# Nanobody designs against a YkgJ family cysteine cluster protein

The target was a YkgJ family cysteine cluster protein from Desulfatirhabdium butyrativorans.

Target sequence: MNPAMSSFFSNGLRFECTRCGACCTGEPGVIRATDAEIAAIAAYLEMPLEDVRSRYVRMDADGPGIGEREDGACVFWTERGCAVYTVRPLQCRLYPFWFRLLRNPDAWEAESKRCPGIGRGRLWSEEEVLERVWLSILPTPDS

Starting nanobody (VHH), numbered sequentially along the chain: QVQLQESGGGLVQAGGSLRLSCAASGNISDFILIGWYRQAPGKEREFVAAIFYTGSTRYADSVKGRFTISRDNAKNTVYLQMNSLKPEDTAVYYCASNGGEYWGQGTQVTVSS

Here is the predicted structure of the unmutated complex.
């Protein structure tokens, strides 16, 4: 069998979130959130669920997503960081172990220049990284 | 440009086996993740199995223990071995790259009771 397909992260990757906000600002994108995640945010903020939905959630053809300000930044990004960090949606919790970033080492290297937490902190084993990559590309049936 | 060609579908009795093949051509960077999906008439397309270029695999709960996905890197081909087939496995099976960037045309699998 040809062993040429070893991952560039076979020895693991270091990461810790420094809460710098690079992934929450800049380029436009939709942060997907399940109804359960939106409810957790409402509970965390101590707000009625309908108020969170009306103020911070937008619906499109693909379902609910976290709203953005006019500049494209997440509505929860503040001068003190992410207002809902501990209950942030799965997509945000999986960063930087997204398929888009792990599919080749060039994508990973480019992201390491944006995120100071890449290359720091604890070592995430190959198995831990792969689990998160899989979560990033397979639909979770959580509603 | 990645081209995906499925083969190996057909008619089989319940309890039988089939092996599907997905041959990829073109730029190998697009052969990072290959998955099998299936769609029965009147139903939504559903995930069946996928394999990452490292050999890591994932399966839908409905096929775990019966189906095995594998790849032959030298042939740039992904296989789906389907054992203990059931009538509910009847569907068109599609090979897809990178979660749906490219799709094959599909191959029919029909499992008779």
């Amino acid at each position: 069998m040809n062993p040429a397909m070893s991952s560039f992260f076979s020895n693991g990757l270091r990461f810790e979130c420094t809460r710098c906000g690079a992934c929450c600002t800049g380029e436009p994108g939709v942060i997907r959130a399940t109804d359960a995640e939106i409810a957790a945010i409402a509970a965390y903020l101590e707000m009625p669920l309908e108020d969170v939905r009306s103020r911070y959630v937008r619906m499109d053809a693909d379902g609910p997503g976290i709203g953005e300000r006019e500049d494209g930044a997440c509505v929860f990004w503040t001068e003190r960081g992410c207002a809902v960090y501990t209950v942030r949606p799965l997509q945000c919790r999986l960063y930087p172990f997204w398929f888009r970033l792990l599919r080749n080492p060039d994508a990973w290297e480019a992201e390491s220049k944006r995120c100071p937490g890449i290359g720091r902190g604890r070592l995430w084993s190959e198995e831990e990284v792969l689990e998160r990559v899989w979560l990033s590309i397979l639909p979770t049936p959580d509603s | 440009q990645v081209q995906l060609q499925e083969s190996g579908g057909g008619l089989v009795q319940a309890g039988g086996s089939l092996r599907l093949s997905c041959a990829a051509s073109g730029n190998i960077s697009d052969f990072i993740l290959i998955g099998w999906y299936r769609q029965a008439p009147g139903k939504e397309r559903e995930f069946v199995a996928a394999i990452f270029y490292t050999g890591s695999t994932r399966y839908a709960d409905s096929v775990k223990g019966r189906f095995t996905i594998s790849r032959d890197n030298a042939k740039n081909t992904v296989y789906l071995q389907m054992n203990s087939l059931k009538p509910e496995d009847t569907a068109v099976y599609y090979c897809a790259s990178n979660g749906g960037e490219y799709w094959g045309q599909g191959t029919q699998v029909t499992v008779s009771s």

Every structure and binding effect described here was predicted by computation, not measured.

## CDR2 at the target's E131 and W134

R58->Y was predicted to be unfavorable for binding. In the starting binder, R58 formed a salt bridge with the target's E131 and lay against W134 and L138. With tyrosine, no reliable binding arrangement emerged, perhaps because a rigid ring could not follow the path of arginine's flexible chain. The starting binder remained the parent sequence.

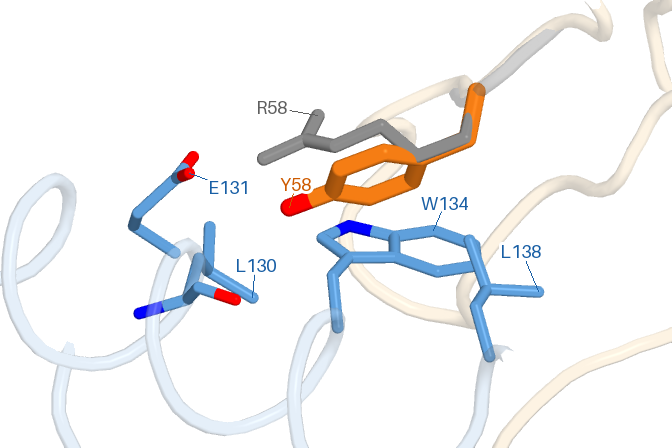
R58->Y near the target's L130, E131, W134 and L138, with the variant laid onto the earlier pose, the old side chain gray, the new one orange and target residues blue. These views use one predicted model apiece and draw its polar contacts as dashes; the text counts only contacts that most of the models share.

## CDR3 and CDR1

With N98->D in CDR3, the binder's predicted hold on the target tightened. Asparagine had rested against the target's F99. Aspartate, nearly the same shape but negatively charged, kept that contact and added a salt bridge to R103, the likely source of the gain.

The binder also shifted: its I32 reached the target's L102, while L33 and A50 left W134 and Y53 left M5. This design became the parent sequence.

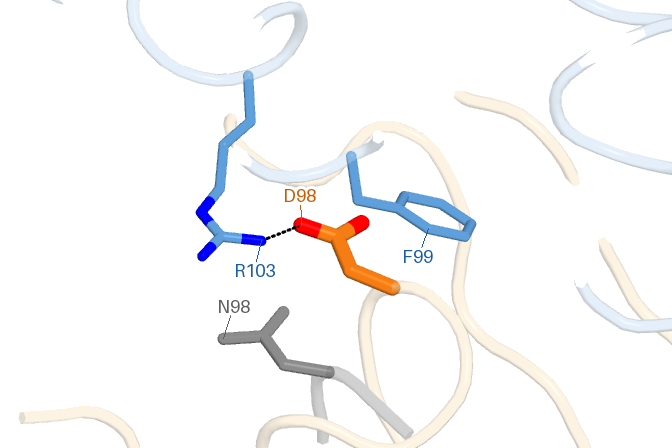
N98->D with the target's F99 and R103.

I34->V in CDR1 seemed binding-neutral in the model. Neither side chain made a consistent contact with the target, so removing one carbon probably left the binding surface much as it was. The swap was not kept.

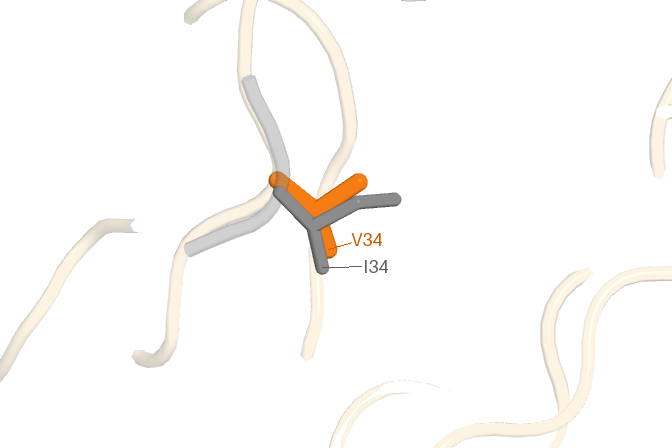
I34->V, with no target residue close enough to be drawn.

## CDR2 along the target's L130–W134 helix

Within the binder, the F52->L swap greatly increased its predicted affinity for the target. In the parent sequence, F52 touched the target's L130, whereas leucine met both L130 and W134, about a helical turn apart. The binder's A50 also regained W134, and its framework residue F47 reached P139.

A smaller, branched hydrophobic side chain plausibly fitted this surface better than a flat ring and let its neighbors settle in. The swap was carried forward, giving a parent sequence with N98->D/F52->L.

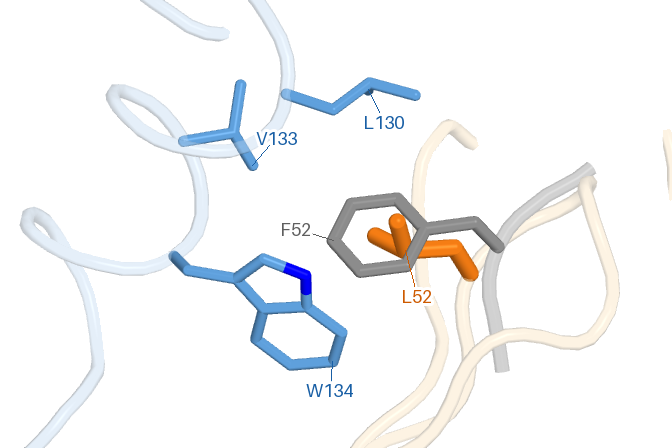
F52->L with the target's L130, V133 and W134.

After R58->V, predicted affinity fell far below that of the parent sequence, and the swap was dropped. Arginine had paired with the target's E131 and lain along W134. Valine instead touched L130 and E131, with neither the salt bridge nor the tryptophan contact, and the binder sat in a different pose. Its short, branched side chain may have lacked the reach to cover W134.

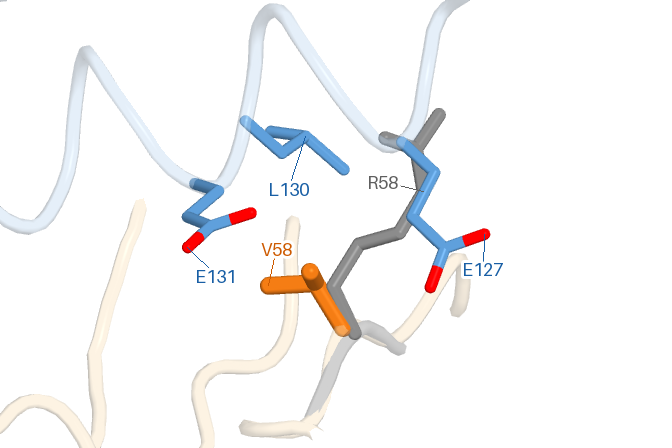
R58->V with the target's E127, L130 and E131, the old binder laid onto the new pose.

## CDR1 and CDR3 at the target's R103 and N-terminus

With I32->L in CDR1, the target was predicted to be engaged about as well as by the parent sequence. Isoleucine contacted the target's F99, L102 and R103; leucine kept F99 and L102 but traded R103 for F9. This largely hydrophobic patch apparently accepted either isomer, and I32 stayed.

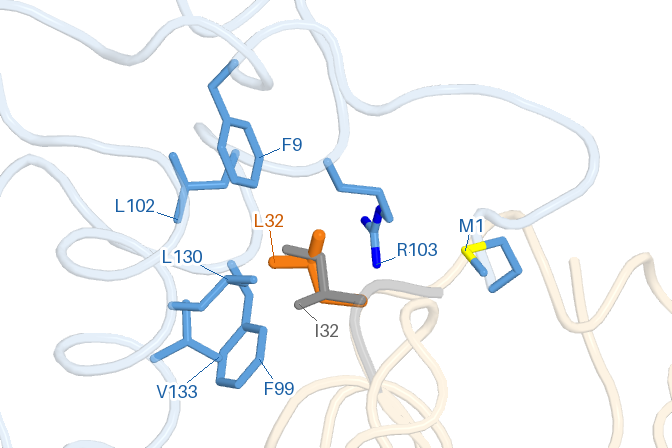
I32->L among the target's M1, F9, F99, L102, R103, L130 and V133.

S29->L, also in CDR1, had no clear effect on computed binding and was not kept. Serine only grazed the target's N2, and leucine found no lasting partner, although the binder's I32 picked up V133. A hydrophobic side chain probably had little to bury itself against at this edge.

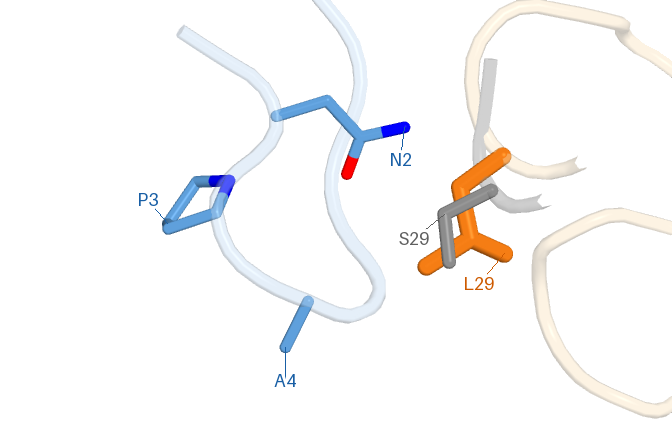
S29->L near the target's N2, P3 and A4.

With E101->Y in CDR3, the binder's modelled grip was essentially unchanged. Glutamate's salt bridge to the target's R103 gave way to tyrosine lying against the same arginine, and the binder's N73 gained a contact with P3. Aromatic rings can associate favorably with arginine, which may have offset the lost charge pair. The parent sequence kept E101.

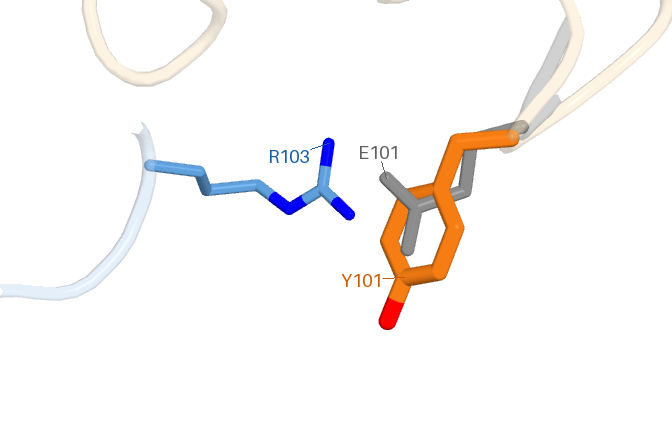
E101->Y with the target's R103.

## CDR2 facing the target's L130 and W134

L52->Y appeared to hurt predicted binding severely. Leucine had nestled against the target's L130 and W134, whereas the tyrosine design could not be placed on the target with confidence. Together with the earlier phenylalanine result, this suggested that an aromatic ring fitted poorly here, and burying a hydroxyl may have added to the cost. L52 was retained.

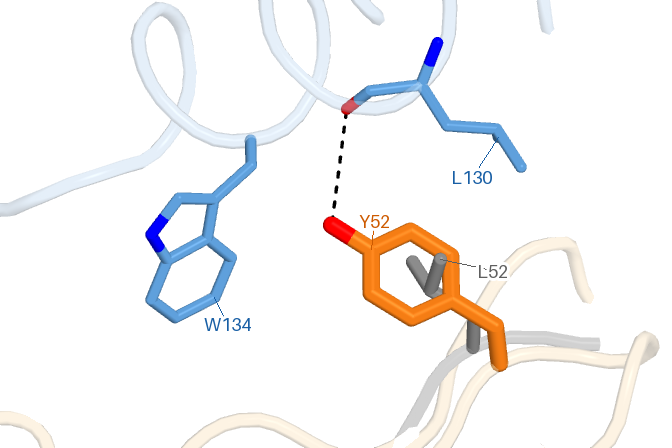
L52->Y with the target's L130 and W134.

The R58->E swap did not appreciably alter the binder's predicted affinity. Reversing the charge removed the salt bridge with the target's E131, yet glutamate still lay against W134 and also touched L138. The salt bridge therefore looked dispensable. What arginine and glutamate shared, and tyrosine and valine lacked, was a flexible stem able to run along the tryptophan. R58 stayed in the parent sequence.

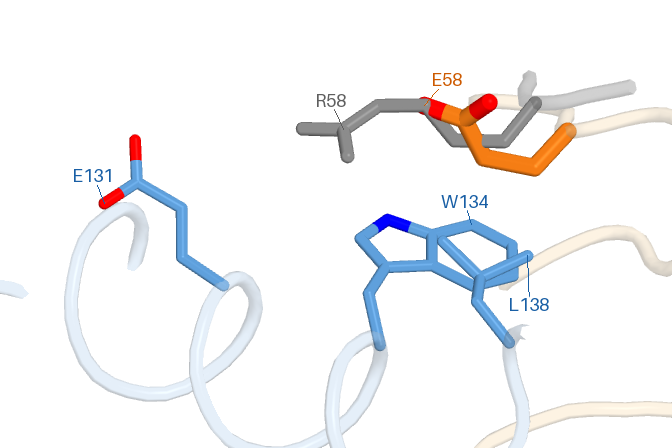
R58->E with the target's E131, W134 and L138.

## CDR1 and CDR2 beside the target's N-terminal segment

After S29->Y, predicted affinity stayed at the level of the parent sequence. Tyrosine reached the target's A4, where serine had only brushed N2. A small contact with a terminal loop seemed to be worth little, and serine was kept.

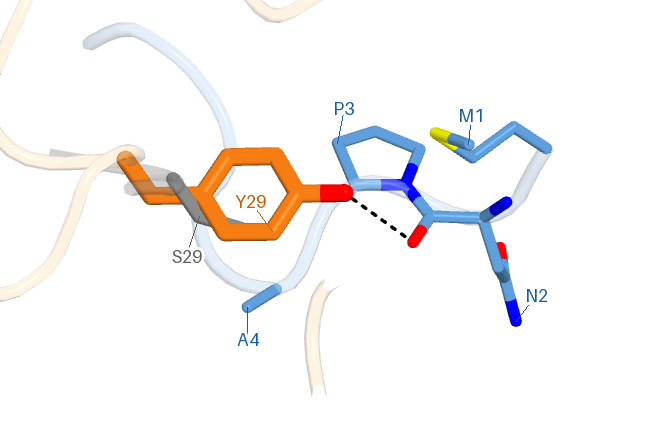
S29->Y beside the target's M1, N2, P3 and A4.

With Y53->W in CDR2, the modelled binder engaged the target far worse than the parent sequence did. Tyrosine had contacted the target's M5, S7, F9 and L130 and formed hydrogen bonds with S7 and E126. Tryptophan kept F9 but lost those bonds and moved onto F99, L102 and R103.

The pose shifted, and the binder's I32 lost exactly that patch. New contacts from the binder's F31 to R103 and P105, and from L33 to W134, did not compensate. The larger ring probably both gave up a polar anchor and displaced a well-seated neighbor, and Y53 was kept.

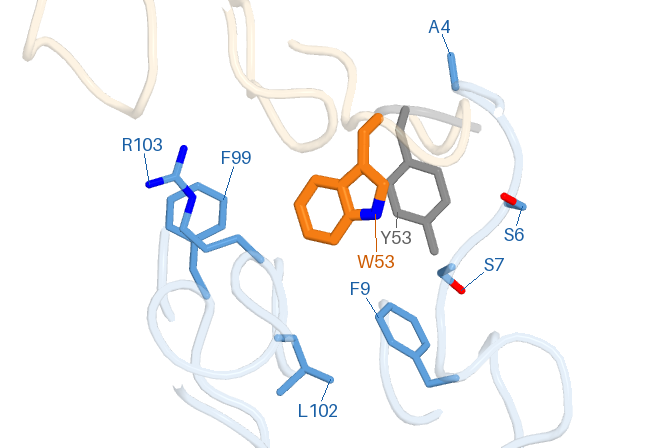
Y53->W among the target's A4, S6, S7, F9, F99, L102 and R103.

## CDR2 near the target's W134 and CDR1 near R103

T57->L in CDR2 made no real difference to predicted binding. Threonine and leucine both only skimmed the target's W134, so the added hydrophobic bulk apparently went unused. The parent sequence was unchanged.

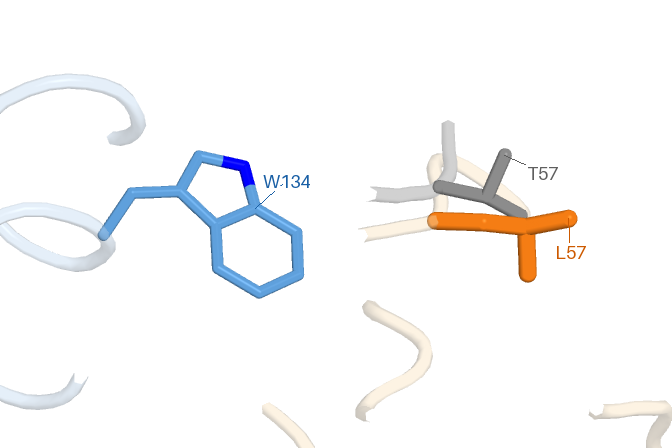
T57->L near the target's W134.

With D30->M in CDR1, the binder's expected hold on the target stayed about the same. Aspartate had only a marginal contact with the target's R103, as did methionine. The negative charge was probably too loosely placed to matter, and the swap was not adopted.

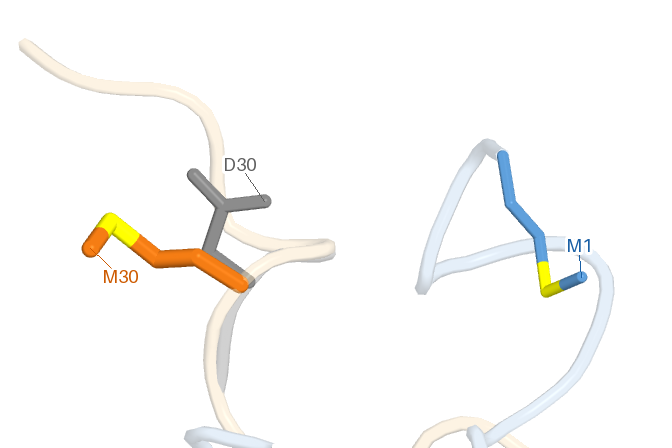
D30->M with the target's M1.

R58->K looked neutral for binding in the prediction, so arginine stayed. Lysine kept the positive charge but not the salt bridge to the target's E131, and lay against W134 and L138 as glutamate had. Similar results from opposite charges supported the inference that shape and reach mattered most here.

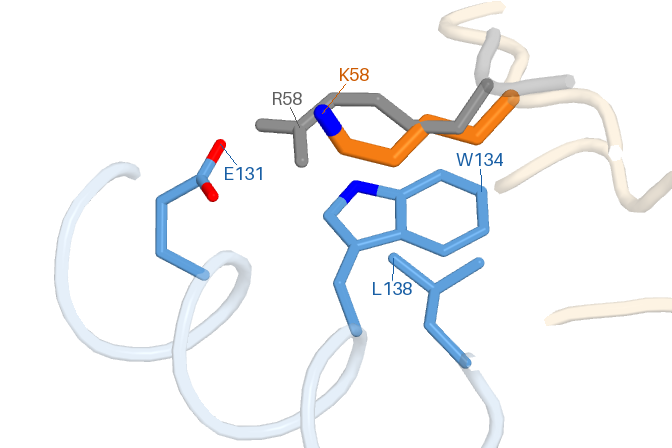
R58->K with the target's E131, W134 and L138.

The D30->E swap left the binder's computed affinity much as it was and was not kept. Although longer than aspartate, glutamate still only brushed the target's R103 and formed no salt bridge, consistent with a peripheral position.

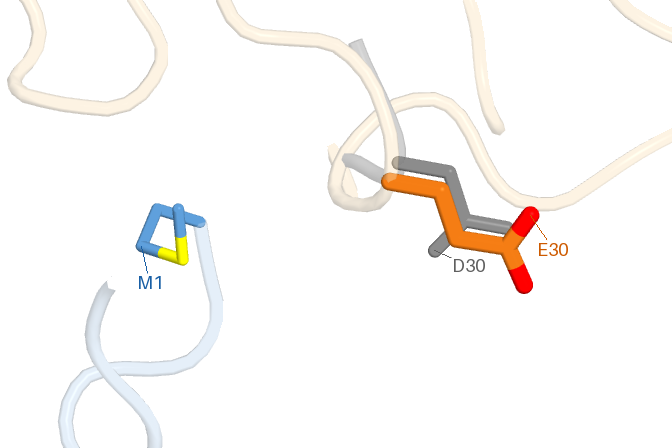
D30->E with the target's M1.

## The whole interface

The best design carried N98->D/F52->L. It was predicted to bind far better than the starting nanobody, though its modelled interface was only moderately confident.

Final sequence: QVQLQESGGGLVQAGGSLRLSCAASGNISDFILIGWYRQAPGKEREFVAAILYTGSTRYADSVKGRFTISRDNAKNTVYLQMNSLKPEDTAVYYCASDGGEYWGQGTQVTVSS

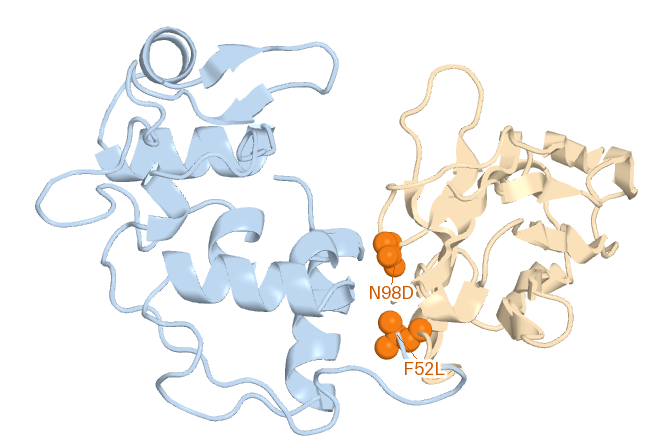
The whole final complex, with the target pale blue, the binder pale orange and the side chains that differ from the start as orange spheres.

Along the target's L130–W134 helix, the predictions favored leucine at binder position 52 over the aromatic phenylalanine and tyrosine. At binder position 58, they favored a flexible side chain lying against W134: arginine, lysine and glutamate all served, while tyrosine and especially valine were ones to avoid. The binder's A50 also touched W134, and its F47 covered I137, L138 and P139, although neither position was varied.

At the target's F99 and R103, the predictions favored aspartate at binder position 98, which combined contact with the ring and a salt bridge to the arginine. Binder position 101 could meet R103 with either glutamate or tyrosine. Position 32 accepted isoleucine or leucine against F99 and L102, beside the binder's untested L33 on F99 and I137.

Between the target's N-terminal segment and E126, the predictions favored keeping tyrosine at binder position 53, with its hydrogen bonds to S7 and E126, and avoiding the bulkier tryptophan. Binder positions 29, 30, 34 and 57 had little or no contact with the target, and the swaps tried there offered no predicted gain.